Mutating a minibinder against a Weeksellaceae DUF3853 family protein

Target, a DUF3853 family protein from Weeksellaceae (possibly a single domain of it): MKHIDSKTLLLNLTVEEFLEVSKKIIADENYAYGLKGLAKFLGCSRSKASEMKSSGMLDEAIIQSGNIIIIDKKKALELLRKK

Starting binder, a helical miniprotein of 94 residues: MSEEEMERLAQMSAEEFIRRVSQMPEFRRFMRLLAERGGEEARRNFMEILKAELRRPATEENREEIRREKLRAKRALLEFLREMAEAERAAASQ

A model of the two together, with the target as the first chain:
Amino acid sequence: MKHIDSKTLLLNLTVEEFLEVSKKIIADENYAYGLKGLAKFLGCSRSKASEMKSSGMLDEAIIQSGNIIIIDKKKALELLRKK
Amino acid sequence: MSEEEMERLAQMSAEEFIRRVSQMPEFRRFMRLLAERGGEEARRNFMEILKAELRRPATEENREEIRREKLRAKRALLEFLREMAEAERAAASQ
């Protein structure tokens, strides 16, 4: 049975959904965008941020649809603080 | 932006809506802030999402649903831009 992988769909986000995230990005700096945003938040290179994301340790703080990555900073800090 | 202007803009085709909105100061400010705080990828991805949704083709089975979704997307953006303009005006009054 072939499993459908949802790894690619840029179209998983509607305009309304992205606007809600955008409001947070521009008004309340709780969200970071992309691997660049994650790297800036973590204070590391993009390569290191990619490693940390790939490890799965931040999965609950990351919303990803295709190549769009949004990080909930408050949740990420909670995950990092845990261990 | 008045309710009448918002409705007029929402009735425009995808191409006209995108062109008209891209000229609005509120939209340019939104794009600038998005790029500054979320990076150039965030700005580009917003434009990609907007274009993809407004240009989404319809089948005979889903034509009405797609039309409604497009109208909803246009109105959501215009309402957001109006909220931004109102918030800026309120801050300037403080």

The site on the target included a helical face bearing Val15, Glu16, Phe18, Leu19, Ser22, Lys23, Ile25 and Ile26. Around it lay Leu13 and Thr14, the stretch from Tyr33 to Gly37, Arg46, and a strand and loop region carrying Ser65, Asn67 and Ile68.

Nothing here was measured: the structures and the effects on binding were all computed, and are plausible estimates at best. The starting binder could not be placed reliably on the target. Each round mutated the parent sequence, meaning the best binder up to that point.

Round 1. Arg37Asp in helix 3, with Phe46Tyr and Glu48Asp in helix 4, was predicted to bind worse than the start. Neither design had a trustworthy placement, so contacts could not explain the difference. The start remained the parent sequence.

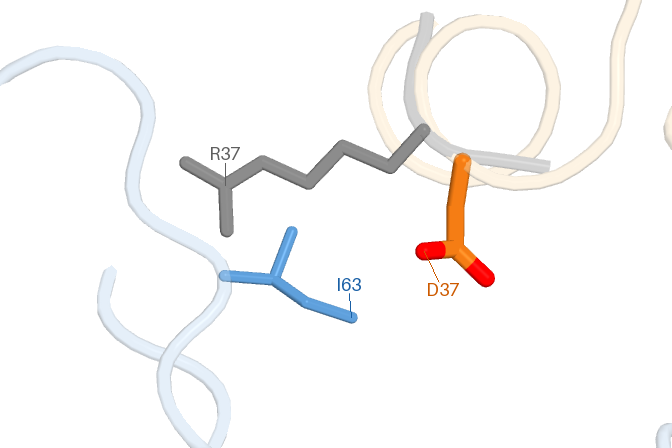
Arg37Asp near target Ile63, with the old binder laid onto the new pose; in close-ups the old side chain is gray, the new one orange and target residues blue. Only one of the repeated predictions is pictured each time, with dashes for its possible hydrogen bonds; some don't hold up in repeat predictions, and the text doesn't count them.

Round 2. Leu33Phe in helix 3, with Ala42Ile and Ile49Met in helix 4, was predicted to bind better, and a defined interface appeared. Binder Phe33 lay against target Ile25, Ile26 and Tyr33, Ile42 met the same tyrosine, and Met49 reached target Val15, Phe18 and Ile68. Two larger nonpolar side chains and a flexible methionine plausibly fitted this hydrophobic surface more closely, though none could be credited alone. All three entered the parent sequence.

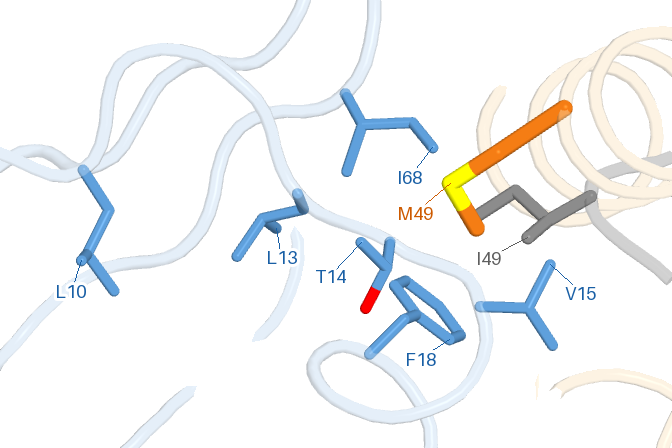
Ile49Met among target Leu13, Val15, Phe18 and Ile68.

Round 3. Arg37Lys, Leu50Ile and Phe80Ala made predicted binding far worse. In the parent sequence, Arg37 had rested on target Tyr33 and Leu50 on target Val15, while Phe80 in helix 5 had covered target Leu19, Ser22, Lys23 and Ile26. The variant had no dependable placement. Removing the broad phenyl ring seemed the likeliest cause, since the other mutations were conservative.

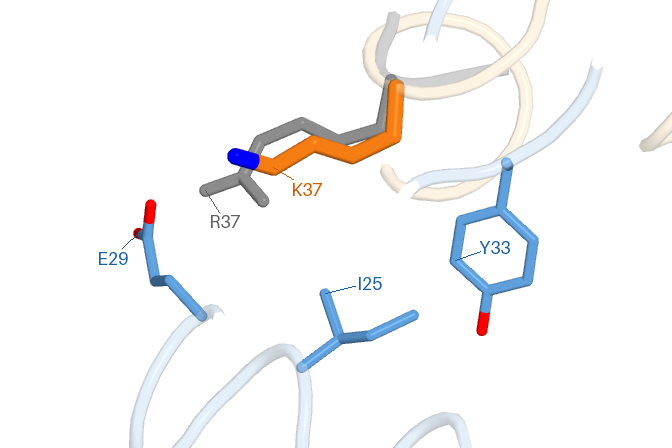
Arg37Lys with target Ile25, Glu29 and Tyr33.

Round 4. With Ile42Thr, Phe46Leu and Arg72Met, the design was predicted to bind far worse. Ile42 had touched target Tyr33, Phe46 had sat on target Phe18 and Leu19, and Arg72 in helix 5 had lain along target Glu16. Shrinking the nonpolar face of helix 4 while removing a positive charge beside an acid could explain why the complex became uncertain.

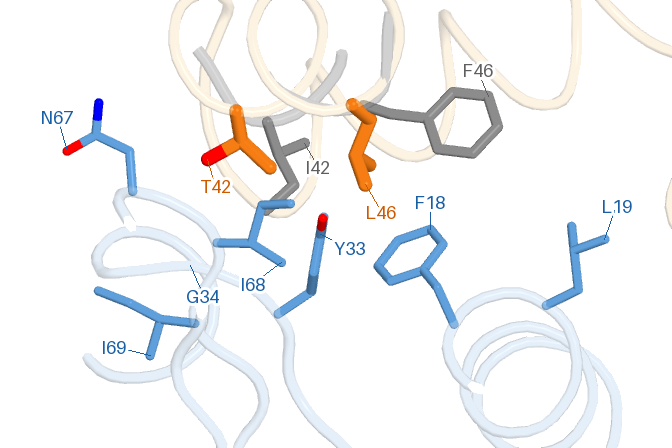
Phe46Leu and Ile42Thr near target Phe18, Leu19, Tyr33 and Ile68.

Round 5. Phe30Gln, Phe33Asp and Glu36Ile, all in helix 3, gave far worse predicted binding. Phe30 had covered target Leu19 and Ser22, and Phe33 the patch around target Ile25. Polar groups are costly to bury on such surfaces, which probably contributed to the loss of a clear pose. Glu36 had bonded to target Lys36 through its backbone, so the role of its side chain was less evident.

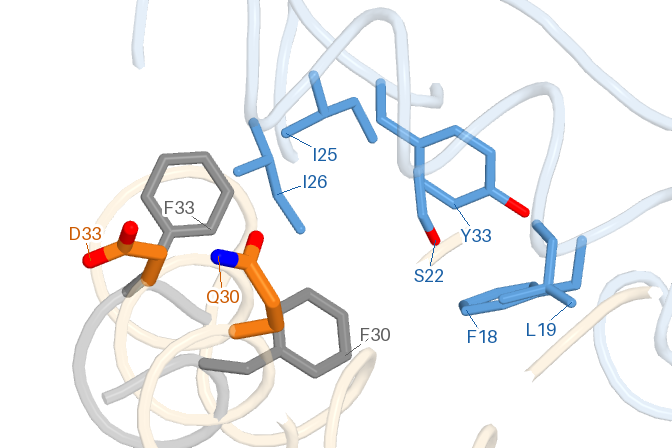
Phe30Gln and Phe33Asp with target Leu19, Ser22, Ile25, Ile26 and Tyr33.

Round 6. The combination of Phe30Leu, Asn45Leu and Met49Ile was predicted to bind far worse. Asn45 in helix 4 had nestled against target Asn67 and Ile68 and hydrogen-bonded to the Asn67 backbone, which a leucine side chain cannot do. The other mutations kept their positions nonpolar but altered their shapes. Any of the three might have left the binder without a settled position.

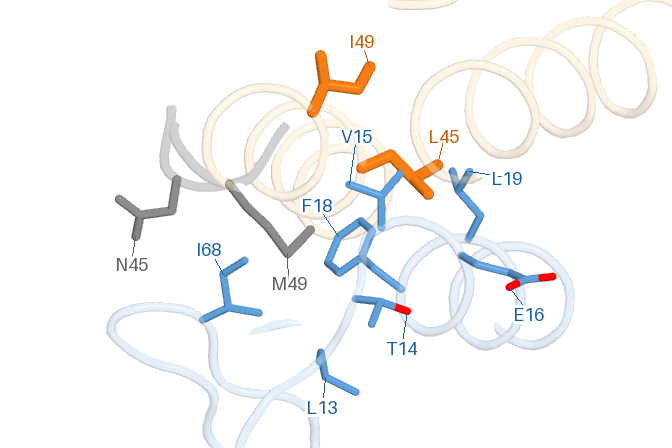
Met49Ile and Asn45Leu laid onto the earlier design's pose, with target Val15, Phe18 and Ile68.

Round 7. Met49Asp, Ala73Asp and Glu83Tyr were together predicted to bind far worse. Met49 had occupied a hydrophobic spot, Ala73 in helix 5 had grazed target Val15, and Glu83 had formed a salt bridge with target Lys23. No reliable complex emerged, presumably because carboxylates now faced nonpolar surface while a useful charge pair was gone.

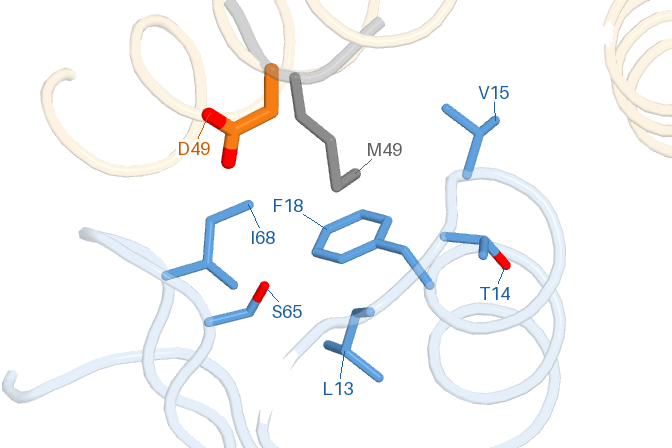
Met49Asp laid onto the earlier design's pose, with target Val15, Phe18, Ser65 and Ile68.

Round 8. Predicted binding was far worse with Gly38Asp, Leu50Ala and Arg72Met. Gly38, in the loop between helices 3 and 4, had only brushed target Tyr33 and Lys36. With the new placement uncertain, a strained loop, thinner cover over target Val15 and the missing charge beside target Glu16 all remained possible causes.

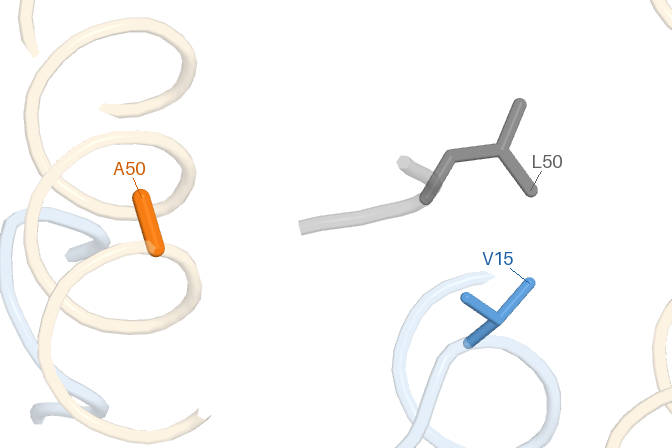
Leu50Ala laid onto the earlier design's pose, beside target Val15.

Round 9. A variant carrying Met49Phe, Leu50Ala and Ala76Tyr was predicted to bind far worse. Met49 and Leu50 had both contacted target Val15, and Ala76 in helix 5 had sat against target Glu16. The variant could not be positioned with confidence. Rigid rings may have crowded positions 49 and 76, while alanine left a gap at 50.

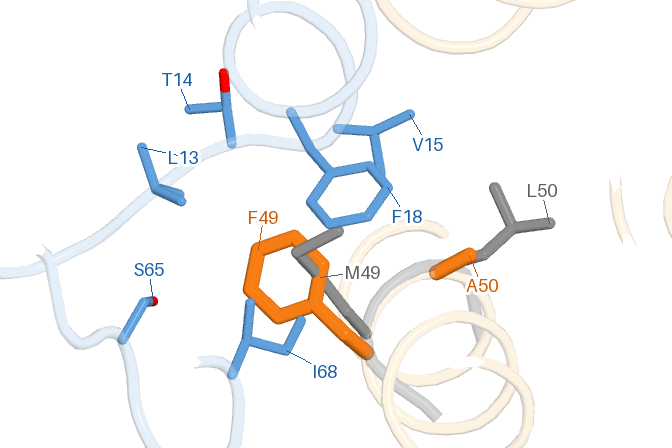
Met49Phe and Leu50Ala laid onto the earlier design's pose, with target Val15, Phe18 and Ile68.

Round 10. Gly38Trp alone was predicted to bind far worse. Glycine had made little contact, yet replacing it was enough to lose the defined interface. The loop may have needed backbone angles that glycine adopts easily, or there may have been no room for an indole beside target Tyr33 and Lys36. Either reading would also fit the aspartate of round 8.

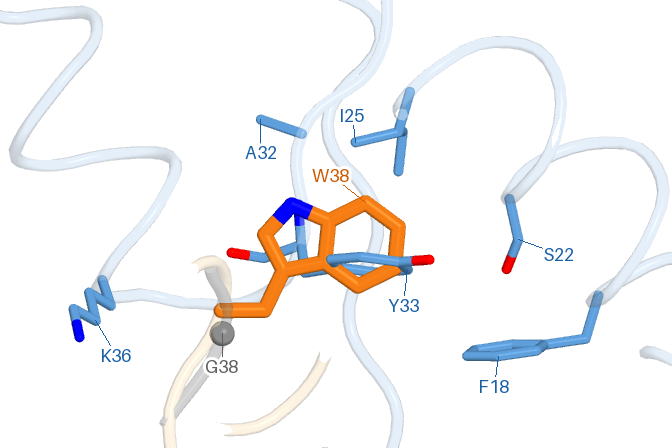
Gly38Trp laid onto the earlier design's pose, with target Phe18, Ile25, Tyr33 and Lys36.

Round 11. Phe33Tyr, Leu77Tyr and Phe80Ile led to far worse predicted binding. Leu77 and Phe80 had shared target Leu19 from helix 5, and Phe33 had faced target Ile25, Ile26 and Tyr33. No convincing pose remained. The tyrosines may have brought hydroxyls into nonpolar packing, and isoleucine probably could not span the surface that Phe80 had covered.

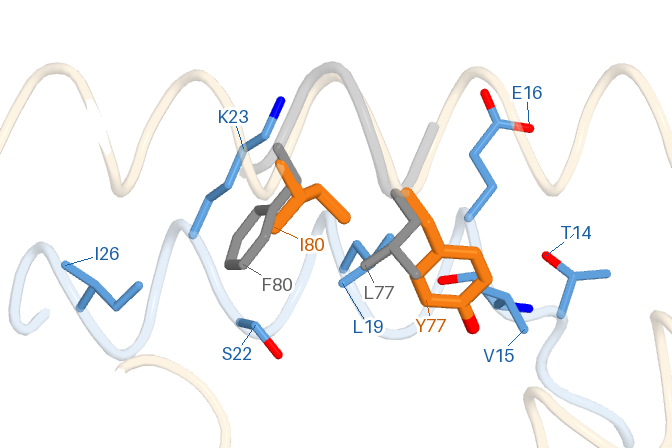
Phe80Ile and Leu77Tyr laid onto the earlier design's pose, with target Leu19, Ser22, Lys23 and Ile26.

Round 12. With Asn45Leu, Arg72Gln and Ala76Glu, the binder was predicted to bind far worse. Positions 72 and 76 had both met target Glu16, so removing a positive charge and adding a negative one plausibly caused repulsion. Leucine also gave up the hydrogen bond to target Asn67, and the uncertain structure could not separate these effects.

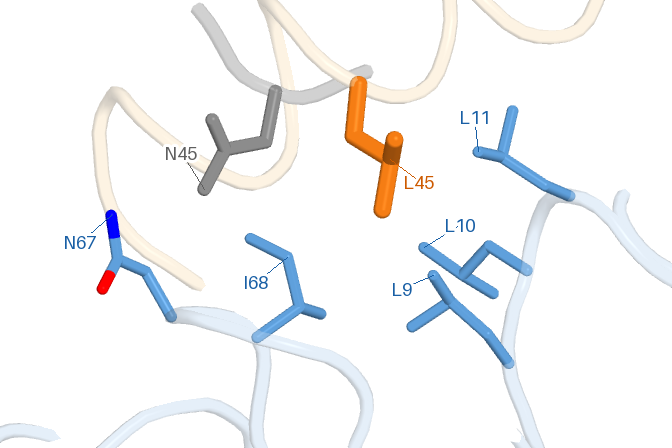
Asn45Leu with target Leu10, Asn67 and Ile68.

Round 13. The single mutation Arg37Pro was predicted to bind worse. Arginine had leaned on target Tyr33 from the end of helix 3, whereas the proline variant had no clear placement. Proline lacks both the long side chain and a backbone amide hydrogen, so it may have cost that contact and distorted the helix end.

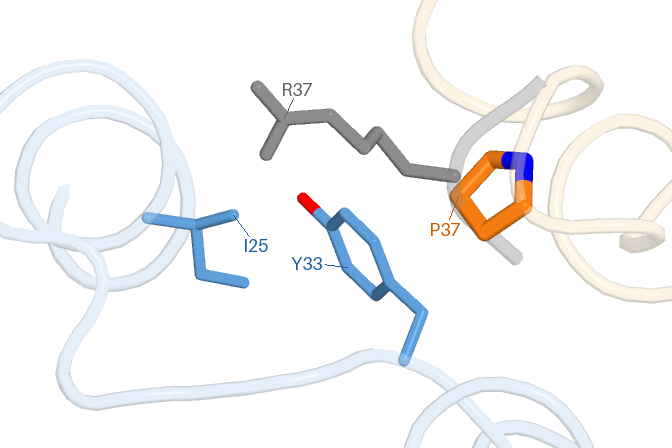
Arg37Pro beside target Ile25 and Tyr33.

Round 14. Phe33Glu, Asn45Tyr and Glu83Gln made predicted binding worse. The old residues had supplied ring packing around target Ile25, a hydrogen bond to target Asn67 and the salt bridge with target Lys23, and no firm contacts could be assigned to the new ones. The contacts did not explain why the penalty was milder than in most earlier rounds.

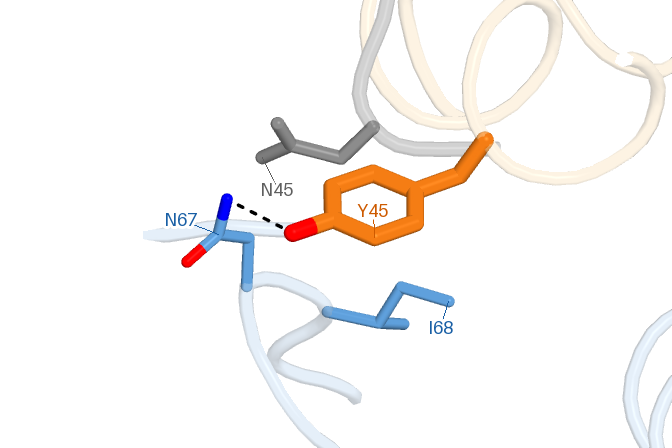
Asn45Tyr beside target Asn67 and Ile68.

Round 15. On its own, Phe33Lys was predicted to bind far worse. A flexible, charged side chain replaced the ring on target Ile25, Ile26 and Tyr33, and the pose became unreliable. This isolated binder position 33 as important and suggested a need for nonpolar bulk, consistent with the aspartate, glutamate and tyrosine variants. The parent sequence was still that of round 2.

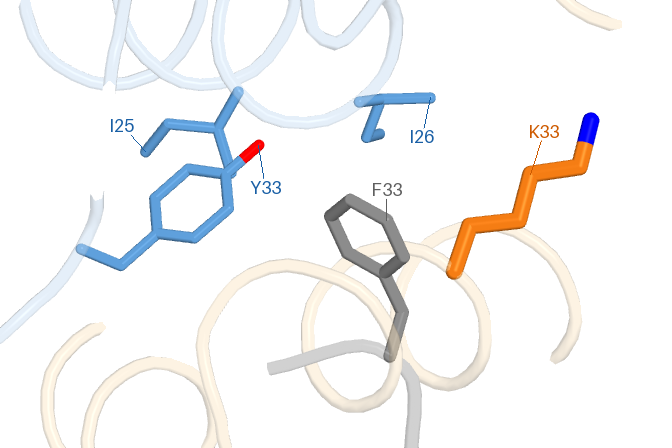
Phe33Lys with target Ile25, Ile26 and Tyr33.

Round 16. On its own, Asn45Glu was predicted to bind far better. Glutamate kept the packing against target Asn67 and Ile68, but its hydrogen bond went to the Asn67 side chain where asparagine had used the backbone. Binder Met49 meanwhile lost touch with target Ile68. The longer polar side chain may have offered better bonding geometry than asparagine, leucine or bulky tyrosine, although so modest a shift only partly explained the large gain. Glu45 joined the parent sequence.

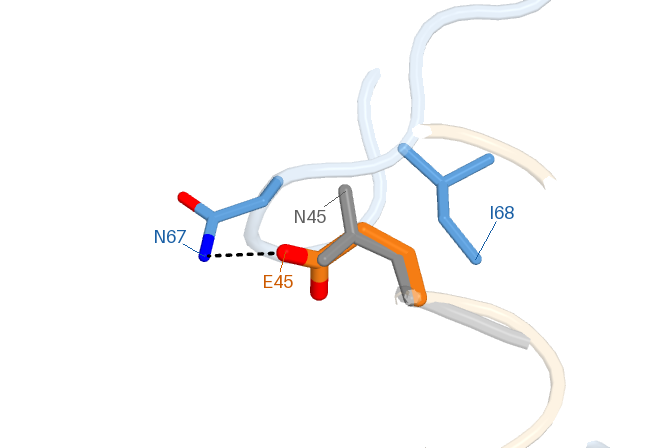
Asn45Glu beside target Asn67 and Ile68.

Round 17. Gln11Glu, Gly39Asp and Arg43Glu were together predicted to bind better. In the binder loop, Gly39 had scarcely reached target Lys36. Asp39 settled against target Gly34 and Leu35, hydrogen-bonded to the backbone of Leu35 and Lys36, and formed a salt bridge with target Arg46. Binder Glu40 also paired with that arginine, while Arg37 lost a hydrogen bond to the target Ile25 backbone. Positions 11 in helix 1 and 43 in helix 4 made no lasting contact before or after. Backbone amides and arginine suit a carboxylate, making Asp39 the likeliest contributor, but it was not tested alone. All three mutations were kept.

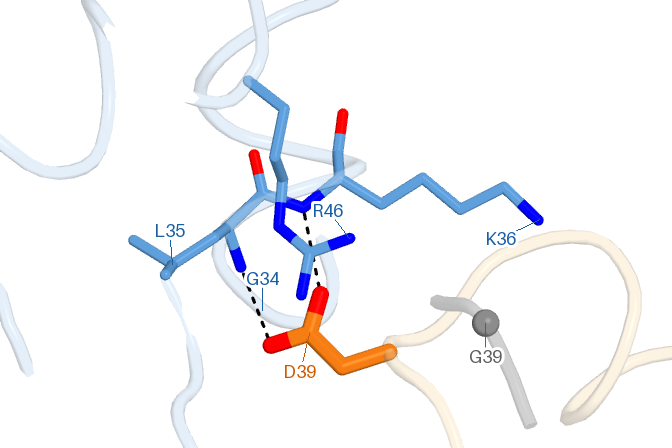
Gly39Asp with target Gly34, Leu35, Lys36 and Arg46.

The best design came from round 17 and was predicted to bind far better than the start, with a confidently modelled interface. It carried Gln11Glu, Leu33Phe, Gly39Asp, Ala42Ile, Arg43Glu, Asn45Glu and Ile49Met.

Final binder: MSEEEMERLAEMSAEEFIRRVSQMPEFRRFMRFLAERGDEEIEREFMEMLKAELRRPATEENREEIRREKLRAKRALLEFLREMAEAERAAASQ

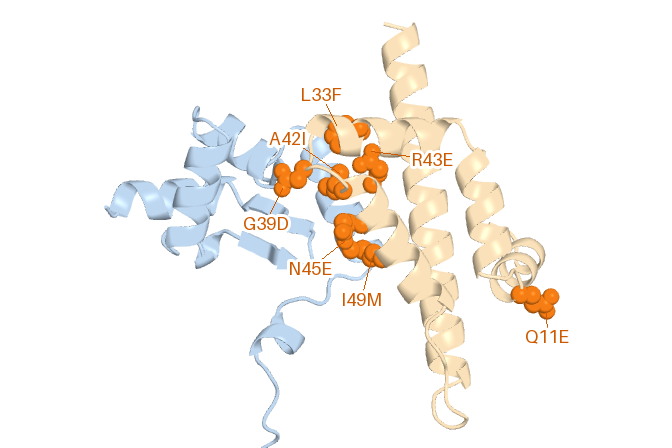
The whole final complex, with the target pale blue, the binder pale orange and side chains that differ from the start as orange spheres.

Against this target, the predictions favored a broad hydrophobic face built from three helices. Binder Phe30, Phe33, Phe46 and Phe80 covered the target helix from Phe18 to Ile26, supported by Leu34 and Leu77. Binder Met49 and Leu50 covered target Val15, while Ile42 and Arg37 met target Tyr33.

Around that core, they favored matched polar partners. The clearest was binder Glu45 for target Asn67. The final model also paired binder Asp39 and Glu40 with target Arg46, Arg72 with target Glu16, Glu83 with target Lys23, and Glu53 with the target Val15 backbone.

Single mutations argued against lysine at binder position 33, proline at 37 and tryptophan in place of Gly38, although the neighboring Gly39 accepted aspartate. Less directly, because those mutations came in groups, the predictions discouraged shrinking the core side chains, putting charges or hydroxyls among them, enlarging Ala73 or Ala76, placing leucine or tyrosine at 45, and removing the charges that faced target Glu16 and Lys23.